The starting design is a 65-residue minibinder with three helices, set against CueR, an HTH-type transcriptional regulator from Betaproteobacteria.

Starting design: SRAEVERLLRQFRRRFGAEFGSDVREFIAFVRRALDDGDISADEGIARVRSLKTRFAMASIFLSL

Target: MSTTYSISDLAKEFDLTTRAIRFYEDLGLLQPERTGPGGRNRVYSGRDRTRLKLTLRAKRLGLSLTEAKDIIEMYDSPRDTGAQLQKFLDVLAAHRKQVEEQMADLQANLDEIKVHQREAKALLAKSELKISKPAAKTPTAKPAAKAAGKKTA

In silico complex, binder last:
């Protein structure tokens, strides 16, 4: 038995309006079966759910609609052609470059944090000398975990 | 052979079933039906499953970007 989805099911799952889902269908990115009088009812398949996931990811990556359709076509109609694989490699190369740029930005931020930590530690050491004995306060826990809250644009 | 196709289908479902859900089940059902109906040979079935594995591997990589 095939699992099917209504337009409302997909809208709710992916936090989209039904208008957005209709827009993707109009662009050829989704291909629901039409049922009922005059084909009014849209029945989306598991493949349509995958197509929607691919569409939303392509949008997040900044791909054009043409590039998005190419990715979905590789999924829908697998032809192990050099042209399809080359398009896939081009997508990967562009994303790799984007990730490398993000890594460079994060590295610069990390270097700045290290400088400020060194300065604060020096000030703290001076402050503790004026009070009593120097207290060895070495907070070495760096917020590398802040990478999980990556800056976006 | 048909037995090899079924083994490959099991591997396919194990690898991609959780991520792609009913999409994977629909492809498995399609391959089995085509074999049962005589629309494809066992050798064609093997080729189909390997192509499906490549397709879903690429989709899985893309979705993880």
């Amino acid at each position: 038995m095939s699992t099917t989805y209504s337009i409302s099911d997909l809208a709710k799952e992916f936090d989209l309006t039904t208008r957005a889902i209709r827009f993707y269908e109009d662009l050829g990115l989704l291909q629901p079966e039409r049922t009922g009088p005059g084909g009014r009812n849209r029945v989306y398949s598991g493949r349509d759910r995958t197509r929607l996931k691919l569409t939303l990811r392509a949008k997040r990556l900044g791909l054009s609609l043409t590039e998005a359709k190419d990715i979905i076509e590789m999924y829908d109609s697998p032809r192990d052609t050099g042209a399809q694989l080359q398009k896939f490699l081009d997508v990967l190369a562009a994303h790799r470059k984007q990730v490398e740029e993000q890594m460079a930005d994060l590295q610069a931020n990390l270097d700045e944090i290290k400088v400020h930590q060194r300065e604060a530690k020096a000030l703290l050491a001076k402050s503790e000398l004026k009070i009593s004995k120097p207290a060895a306060k070495t907070p070495t826990a760096k917020p590398a975990a802040k990478a999980a809250g990556k800056k976006t644009a | 052979s048909r037995a090899e196709v079924e083994r490959l289908l099991r591997q396919f479902r194990r690898r991609f079933g959780a991520e792609f859900g009913s999409d994977v089940r629909e492809f498995i059902a399609f391959v089995r039906r085509a074999l049962d109906d005589g629309d494809i040979s066992a050798d064609e079935g093997i080729a189909r499953v390997r192509s499906l594995k490549t397709r879903f591997a690429m989709a899985s990589i893309f979705l993880s970007l």

Nothing here has been assayed: the structures and all effects on binding are a model's predictions.

The binder covers two neighbouring patches. On the more polar one, its second helix brings Ser22, Asp23, Glu26 and Phe27 against the target's N-terminus and the helix that begins at Gly46, while Glu19 and Phe20 from its first helix meet target Lys53 and Thr50. On the more hydrophobic patch, binder Met58, Ile61, Phe62, Leu63 and Leu65 fill a surface that includes target Leu54, Leu61, Ile71, Phe88 and Leu92. Target Tyr75 links the two, contacting binder Asp23, Arg55 and Phe56. Each trial makes its substitutions in the best binder so far, called the parent, and is judged against it.

The first trial examines Asp23→Lys, which diminishes predicted binding. The aspartate lies against target Gly46 and Arg47 and hydrogen-bonds to target Thr50 and Tyr75, whereas the lysine variant cannot be placed reliably. Lysine cannot accept those hydrogen bonds and would bring a positive charge near the arginine, either of which could explain the loss.

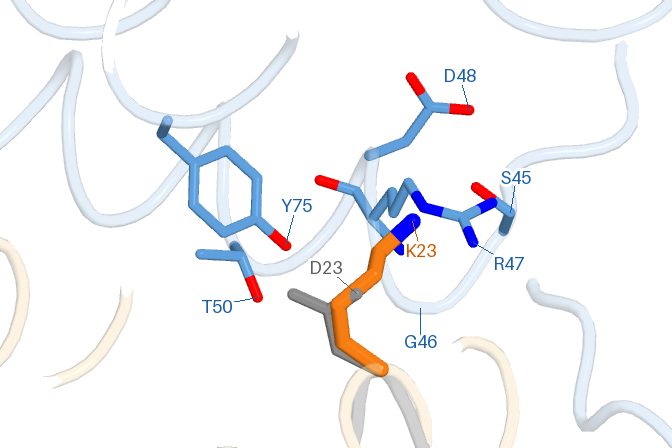
Asp23→Lys is laid onto the parent's pose near target Gly46, Arg47, Thr50 and Tyr75, with the old side chain gray, the new one orange and target residues blue. Dashes in these pictures mark polar contacts in a single prediction; only those that persist from model to model count as bonds in the text.

Arg25→Asp is expected to improve binding greatly. This second-helix position is peripheral: the arginine only grazes target Thr3, and the aspartate target Met1. Next door, however, binder Glu26 gains a hydrogen bond to the backbone of target Gly46. Reversing the charge plausibly helps the helix settle against an arginine-rich part of the target. This variant becomes the parent.

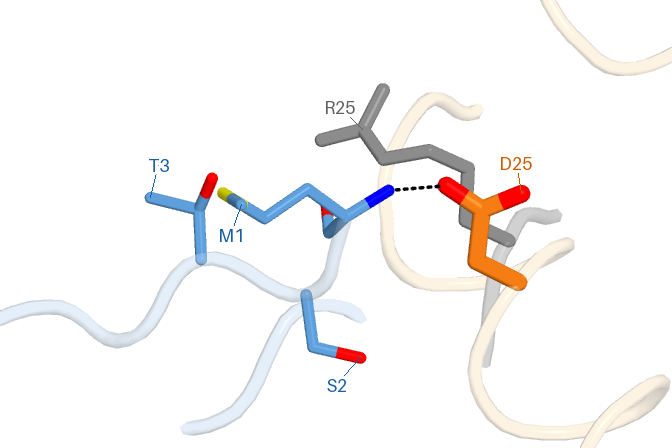
Arg25→Asp is shown with target Met1, Ser2 and Thr3.

With Glu26→Gln, the binder likely ranks below the parent in predicted binding. Glutamate hydrogen-bonds to the backbone of target Gly46 and Arg47, while glutamine rests against target Met1 instead. The start of a helix exposes backbone NH groups that suit a carboxylate, and since the two side chains are similar in size, the charge is probably what matters.

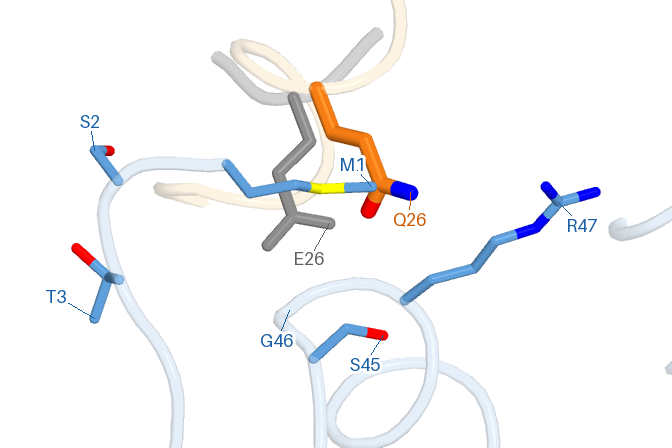
Glu26→Gln is shown with target Met1, Ser2, Gly46 and Arg47.

Here Glu26→Lys is examined. Predicted binding is sharply diminished by it. No dependable pose emerges to compare with the glutamate's backbone bonds. The order of acidic, then neutral, then basic supports the inference that this site prefers a negative charge.

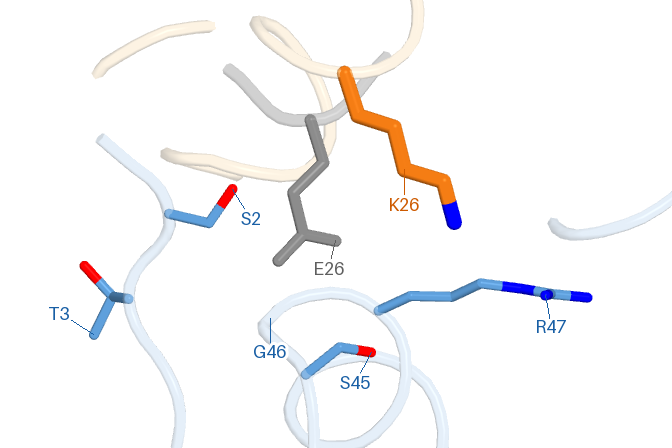
Glu26→Lys is shown with target Ser45, Gly46 and Arg47.

Phe27→His + Ile40→Val is expected to improve binding. On the second helix, phenylalanine leans on target Arg47, whereas histidine only brushes target Tyr75. Binder position 40 lies in a loop and has no lasting target contact in either form. The contacts do not explain the gain, and neither substitution can be credited alone. Both pass into the new parent.

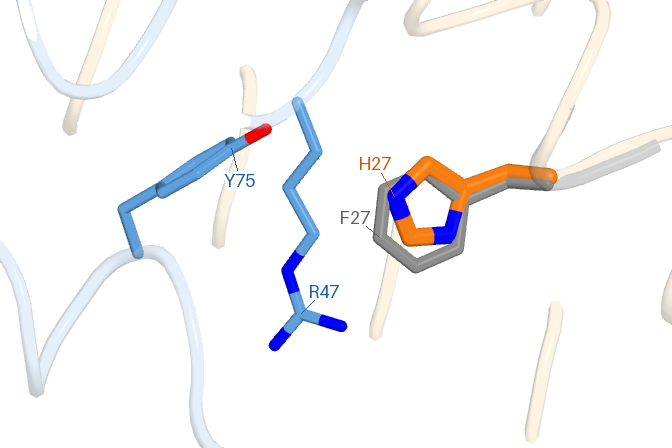
Phe27→His is shown with target Arg47 and Tyr75.

With Asp23→Glu, the binder is predicted to rank below the parent. Glutamate keeps the hydrogen bonds to target Thr50 and Tyr75 but loses contact with target Gly46. Binder Ser22 also leaves target Thr3, and binder Glu26 trades its bond to the target's Gly46 backbone for one to target Ser2. The extra methylene seems to displace the neighbours, so length appears to matter as well as charge.

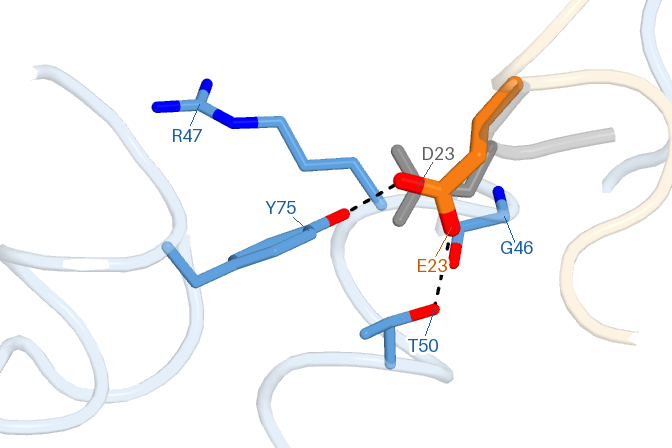
Asp23→Glu is shown with target Gly46, Arg47, Thr50 and Tyr75.

The next trial examines Ile61→Tyr + Phe62→Ile on the third helix. Modelled binding is greatly diminished. Binder Phe62 fills a pocket formed by target Leu54, Arg57, Ala58, Leu61, Leu63, Ile71, Phe88 and Val91, of which isoleucine reaches only Leu54. The tyrosine keeps its predecessor's contact with target Phe88, adds target Leu92 and hydrogen-bonds to target His95. Nearby, binder Ala59 gains target Leu54, but binder Met58 and Leu65 lose target Leu85 and Leu92, respectively. An underfilled pocket is a plausible cause, although the paired substitutions cannot be separated.

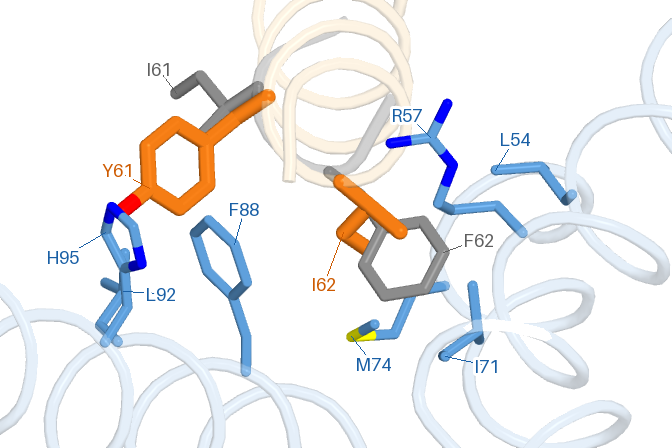
Ile61→Tyr + Phe62→Ile is shown with target Leu54, Arg57, Ile71, Phe88, Leu92 and His95.

Met58→Phe is expected to weaken binding. This third-helix methionine lies along target Gln84, Leu85 and Phe88. The ring keeps the last of these but turns toward target Ile71, Met74 and Val91, while binder Phe62 loses target Val91 and binder Arg55 loses its packing against target Ser77. A rigid ring may crowd its neighbours where a flexible chain fits around them.

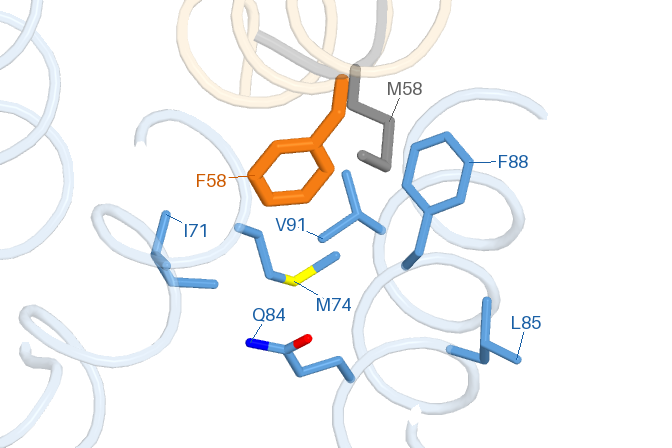
Met58→Phe is shown with target Ile71, Met74, Gln84, Leu85, Phe88 and Val91.

With Leu65→His, the binder likely falls far below the parent in computed binding. The C-terminal leucine nestles against target Leu61, Leu92 and His95, and its backbone hydrogen-bonds to target Arg57. Histidine only skims target Arg57 and Leu61, and binder Phe62 again loses target Val91. The more polar side chain appears unable to hold the chain's end on this hydrophobic surface.

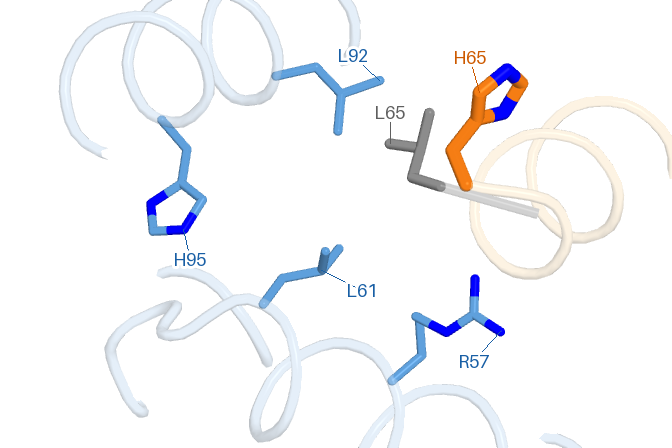
Leu65→His is shown with target Arg57, Leu61, Leu92 and His95.

Here Ser64→Arg is examined. Predicted binding is essentially unaffected. Neither residue makes a persistent target contact from this spot at the end of the third helix, which probably explains the tolerance. Binder Arg55 loses a hydrogen bond to the backbone of target Asp76 at no evident cost. The parent keeps its serine.

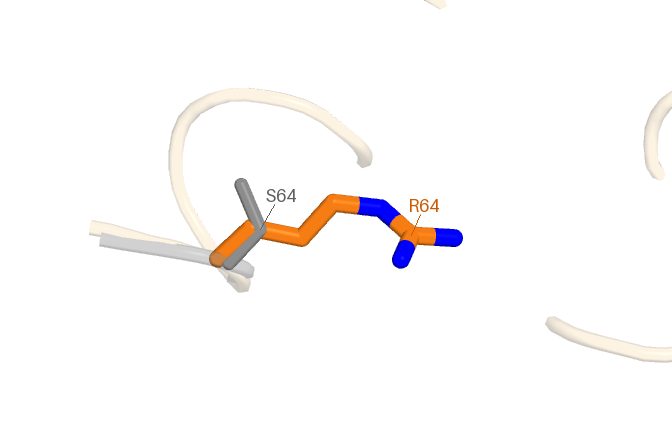
Ser64→Arg is shown with no target residue near enough to draw.

Leu63→Gln, on the binder's third helix, is expected to weaken binding. Both side chains sit against target Lys53 and Leu54, and the glutamine adds a hydrogen bond to that lysine and, through its backbone, another to target Arg57. These bonds may not repay the cost of stripping water from an amide and placing it against a leucine.

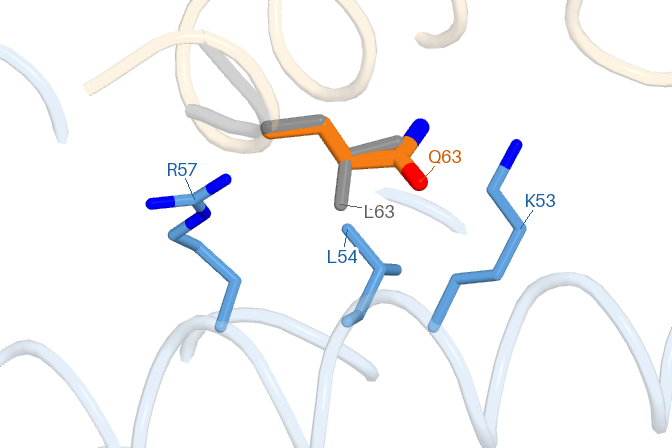
Binder Leu63→Gln is shown with target Lys53, Leu54 and Arg57.

With Met58→Phe + Ser64→Arg, the binder is predicted to rank below the parent. The ring again exchanges target Gln84 and Leu85 for Ile71, Met74 and Val91, and the arginine makes only glancing contact with target Arg57 and His95. Given how each substitution fares alone, the phenylalanine is the probable cause.

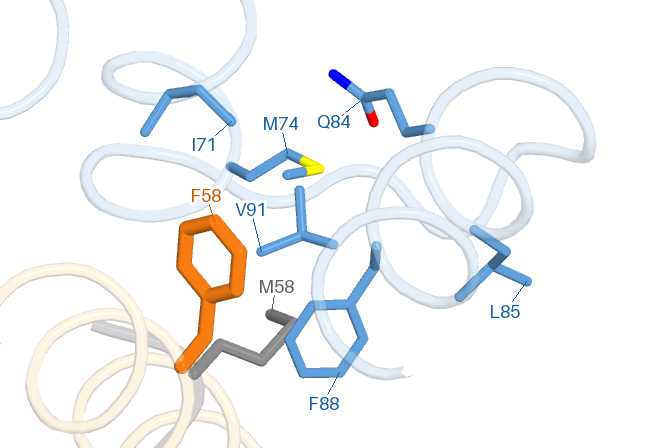
Met58→Phe is shown among target Ile71, Met74, Leu85, Phe88 and Val91.

This trial examines Asp23→Ser + Glu26→Asp. Computed binding is severely diminished. In the parent, these positions hydrogen-bond to target Thr50, Tyr75 and the Gly46 backbone, but the variant's placement is too uncertain to read contacts from. Shortening both side chains and removing a charge may put those partners out of reach, though each substitution's share is unknown.

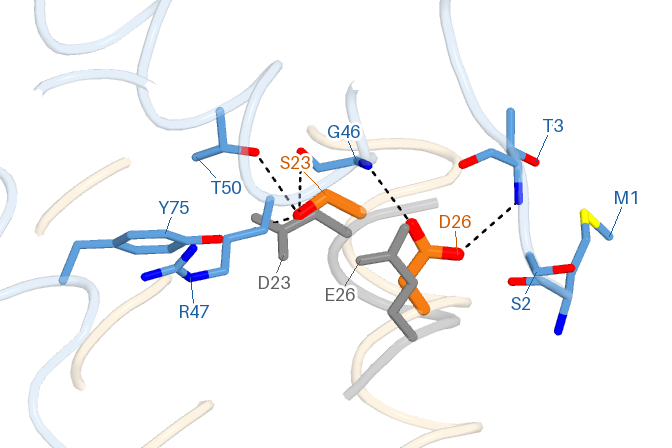
Asp23→Ser + Glu26→Asp is shown with target Ser2, Gly46, Arg47, Thr50 and Tyr75.

Arg55→Leu is expected to weaken binding. From the third helix, the arginine stretches along target Tyr75, Ser77 and Pro78 and hydrogen-bonds to the target backbone from Tyr75 to Ser77. Leucine retains only the proline contact. This stretch of backbone seems to call for a long hydrogen-bond donor, which a hydrocarbon cannot supply.

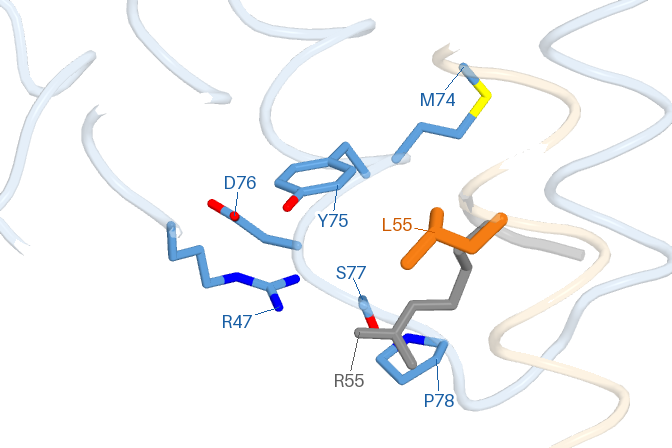
Arg55→Leu is shown with target Tyr75, Asp76, Ser77 and Pro78.

With Phe20→Ser, the binder likely ranks far below the parent in modelled binding. The first-helix ring covers target Thr50, whereas serine hardly reaches target Arg49, and binder Glu26 loses its bond to the backbone of target Gly46. The ring may shelter the nearby polar contacts or brace the binder's own helices, making it more important than its small footprint suggests.

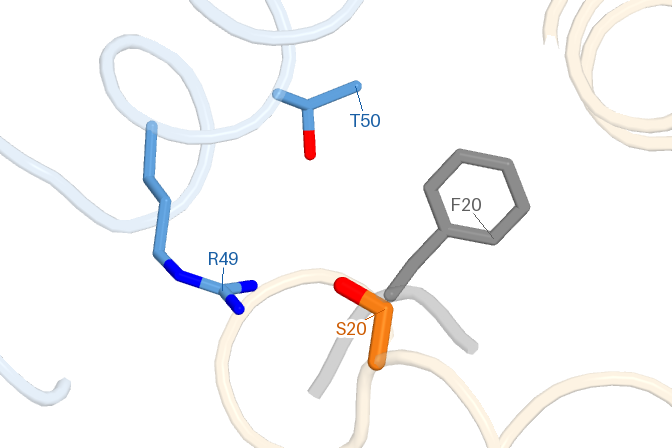
Phe20→Ser is shown with target Arg49 and Thr50.

Here Met58→Tyr is examined. Predicted binding is diminished by it. Tyrosine keeps target Leu85 and Phe88 and exchanges target Gln84 for Met74. Binder Ser22 gains a hydrogen bond to target Tyr5, but binder Arg55 now lies close to the like charge of target Arg47. Since both aromatic replacements fall short, bulk and rigidity are a better explanation than the loss of target Leu85.

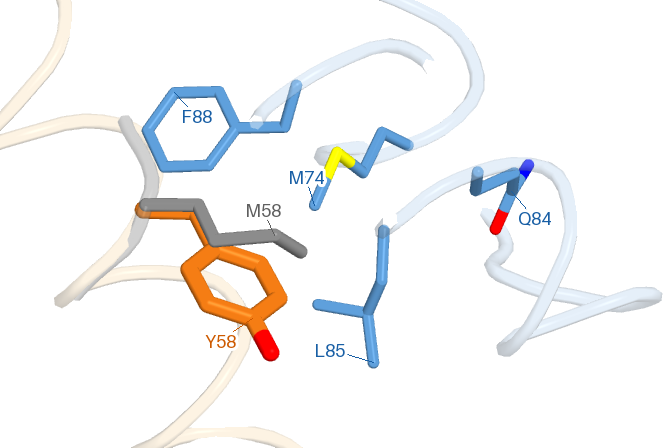
Met58→Tyr is shown with target Met74, Gln84, Leu85 and Phe88.

His27→Arg is expected to improve binding. Where histidine scarcely meets target Tyr75, arginine hydrogen-bonds to it and forms a salt bridge with target Asp76. It also lies against target Arg47, and the new bonds apparently outweigh that repulsion. Binder Glu26 and Ala59 gain contacts with target Ser45 and Tyr75, respectively. This variant becomes the parent.

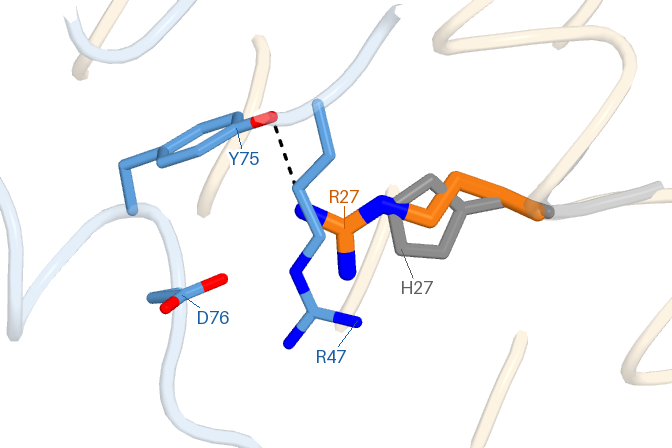
His27→Arg is shown with target Arg47, Tyr75 and Asp76.

With Leu65→Arg, the binder is predicted to rank below the parent. Arginine gives up the leucine's contacts with target Leu61, Leu92 and His95 and only grazes target Arg57. The backbones of binder Phe62 and Ser64 take over the bonding to that residue, and binder Met58 gains target Gln84, but this seems not to replace the hydrophobic contact. The leucine stays.

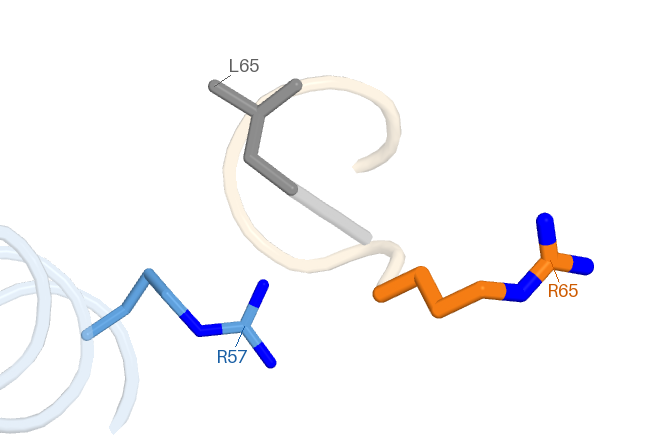
Leu65→Arg is shown near target Arg57, with the parent laid onto the variant's pose.

The best design of the series carries Arg25→Asp + Phe27→Arg + Ile40→Val relative to the start. It is predicted to bind far better than the starting design, and its interface is modelled with confidence.

Best design: SRAEVERLLRQFRRRFGAEFGSDVDERIAFVRRALDDGDVSADEGIARVRSLKTRFAMASIFLSL

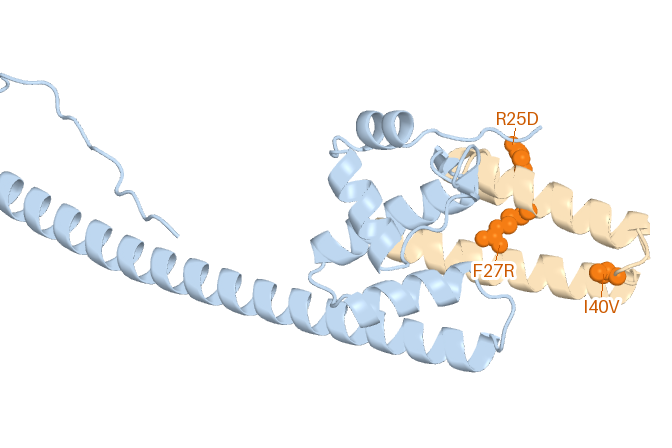
The whole complex is shown with the target pale blue, the binder pale orange and the side chains that differ from the start as orange spheres.

On the polar patch, the predictions favor acidic binder residues of particular lengths: Asp23 for target Thr50 and Tyr75, Glu26 for the backbone at target Gly46 and Arg47, and aspartate over arginine at the peripheral position 25. They disfavor lysine at binder positions 23 and 26, and even the conservative Asp23→Glu and Glu26→Gln. Positive charge is favored where it has a partner, with binder Arg27 reaching target Asp76 and binder Arg55 bonding to the backbone around target Tyr75.

For nonpolar contacts, the predictions favor keeping the binder's Phe20 over target Thr50, its Phe62 in the pocket with Ile61 alongside, its flexible Met58, and its leucines at 63 and 65. Binder position 64 tolerates arginine without benefit. The changes to avoid are a small polar residue at 20, an aromatic ring at 58, the pair Ile61→Tyr + Phe62→Ile, and polar or charged residues at 63 and 65, even when they bring new hydrogen bonds.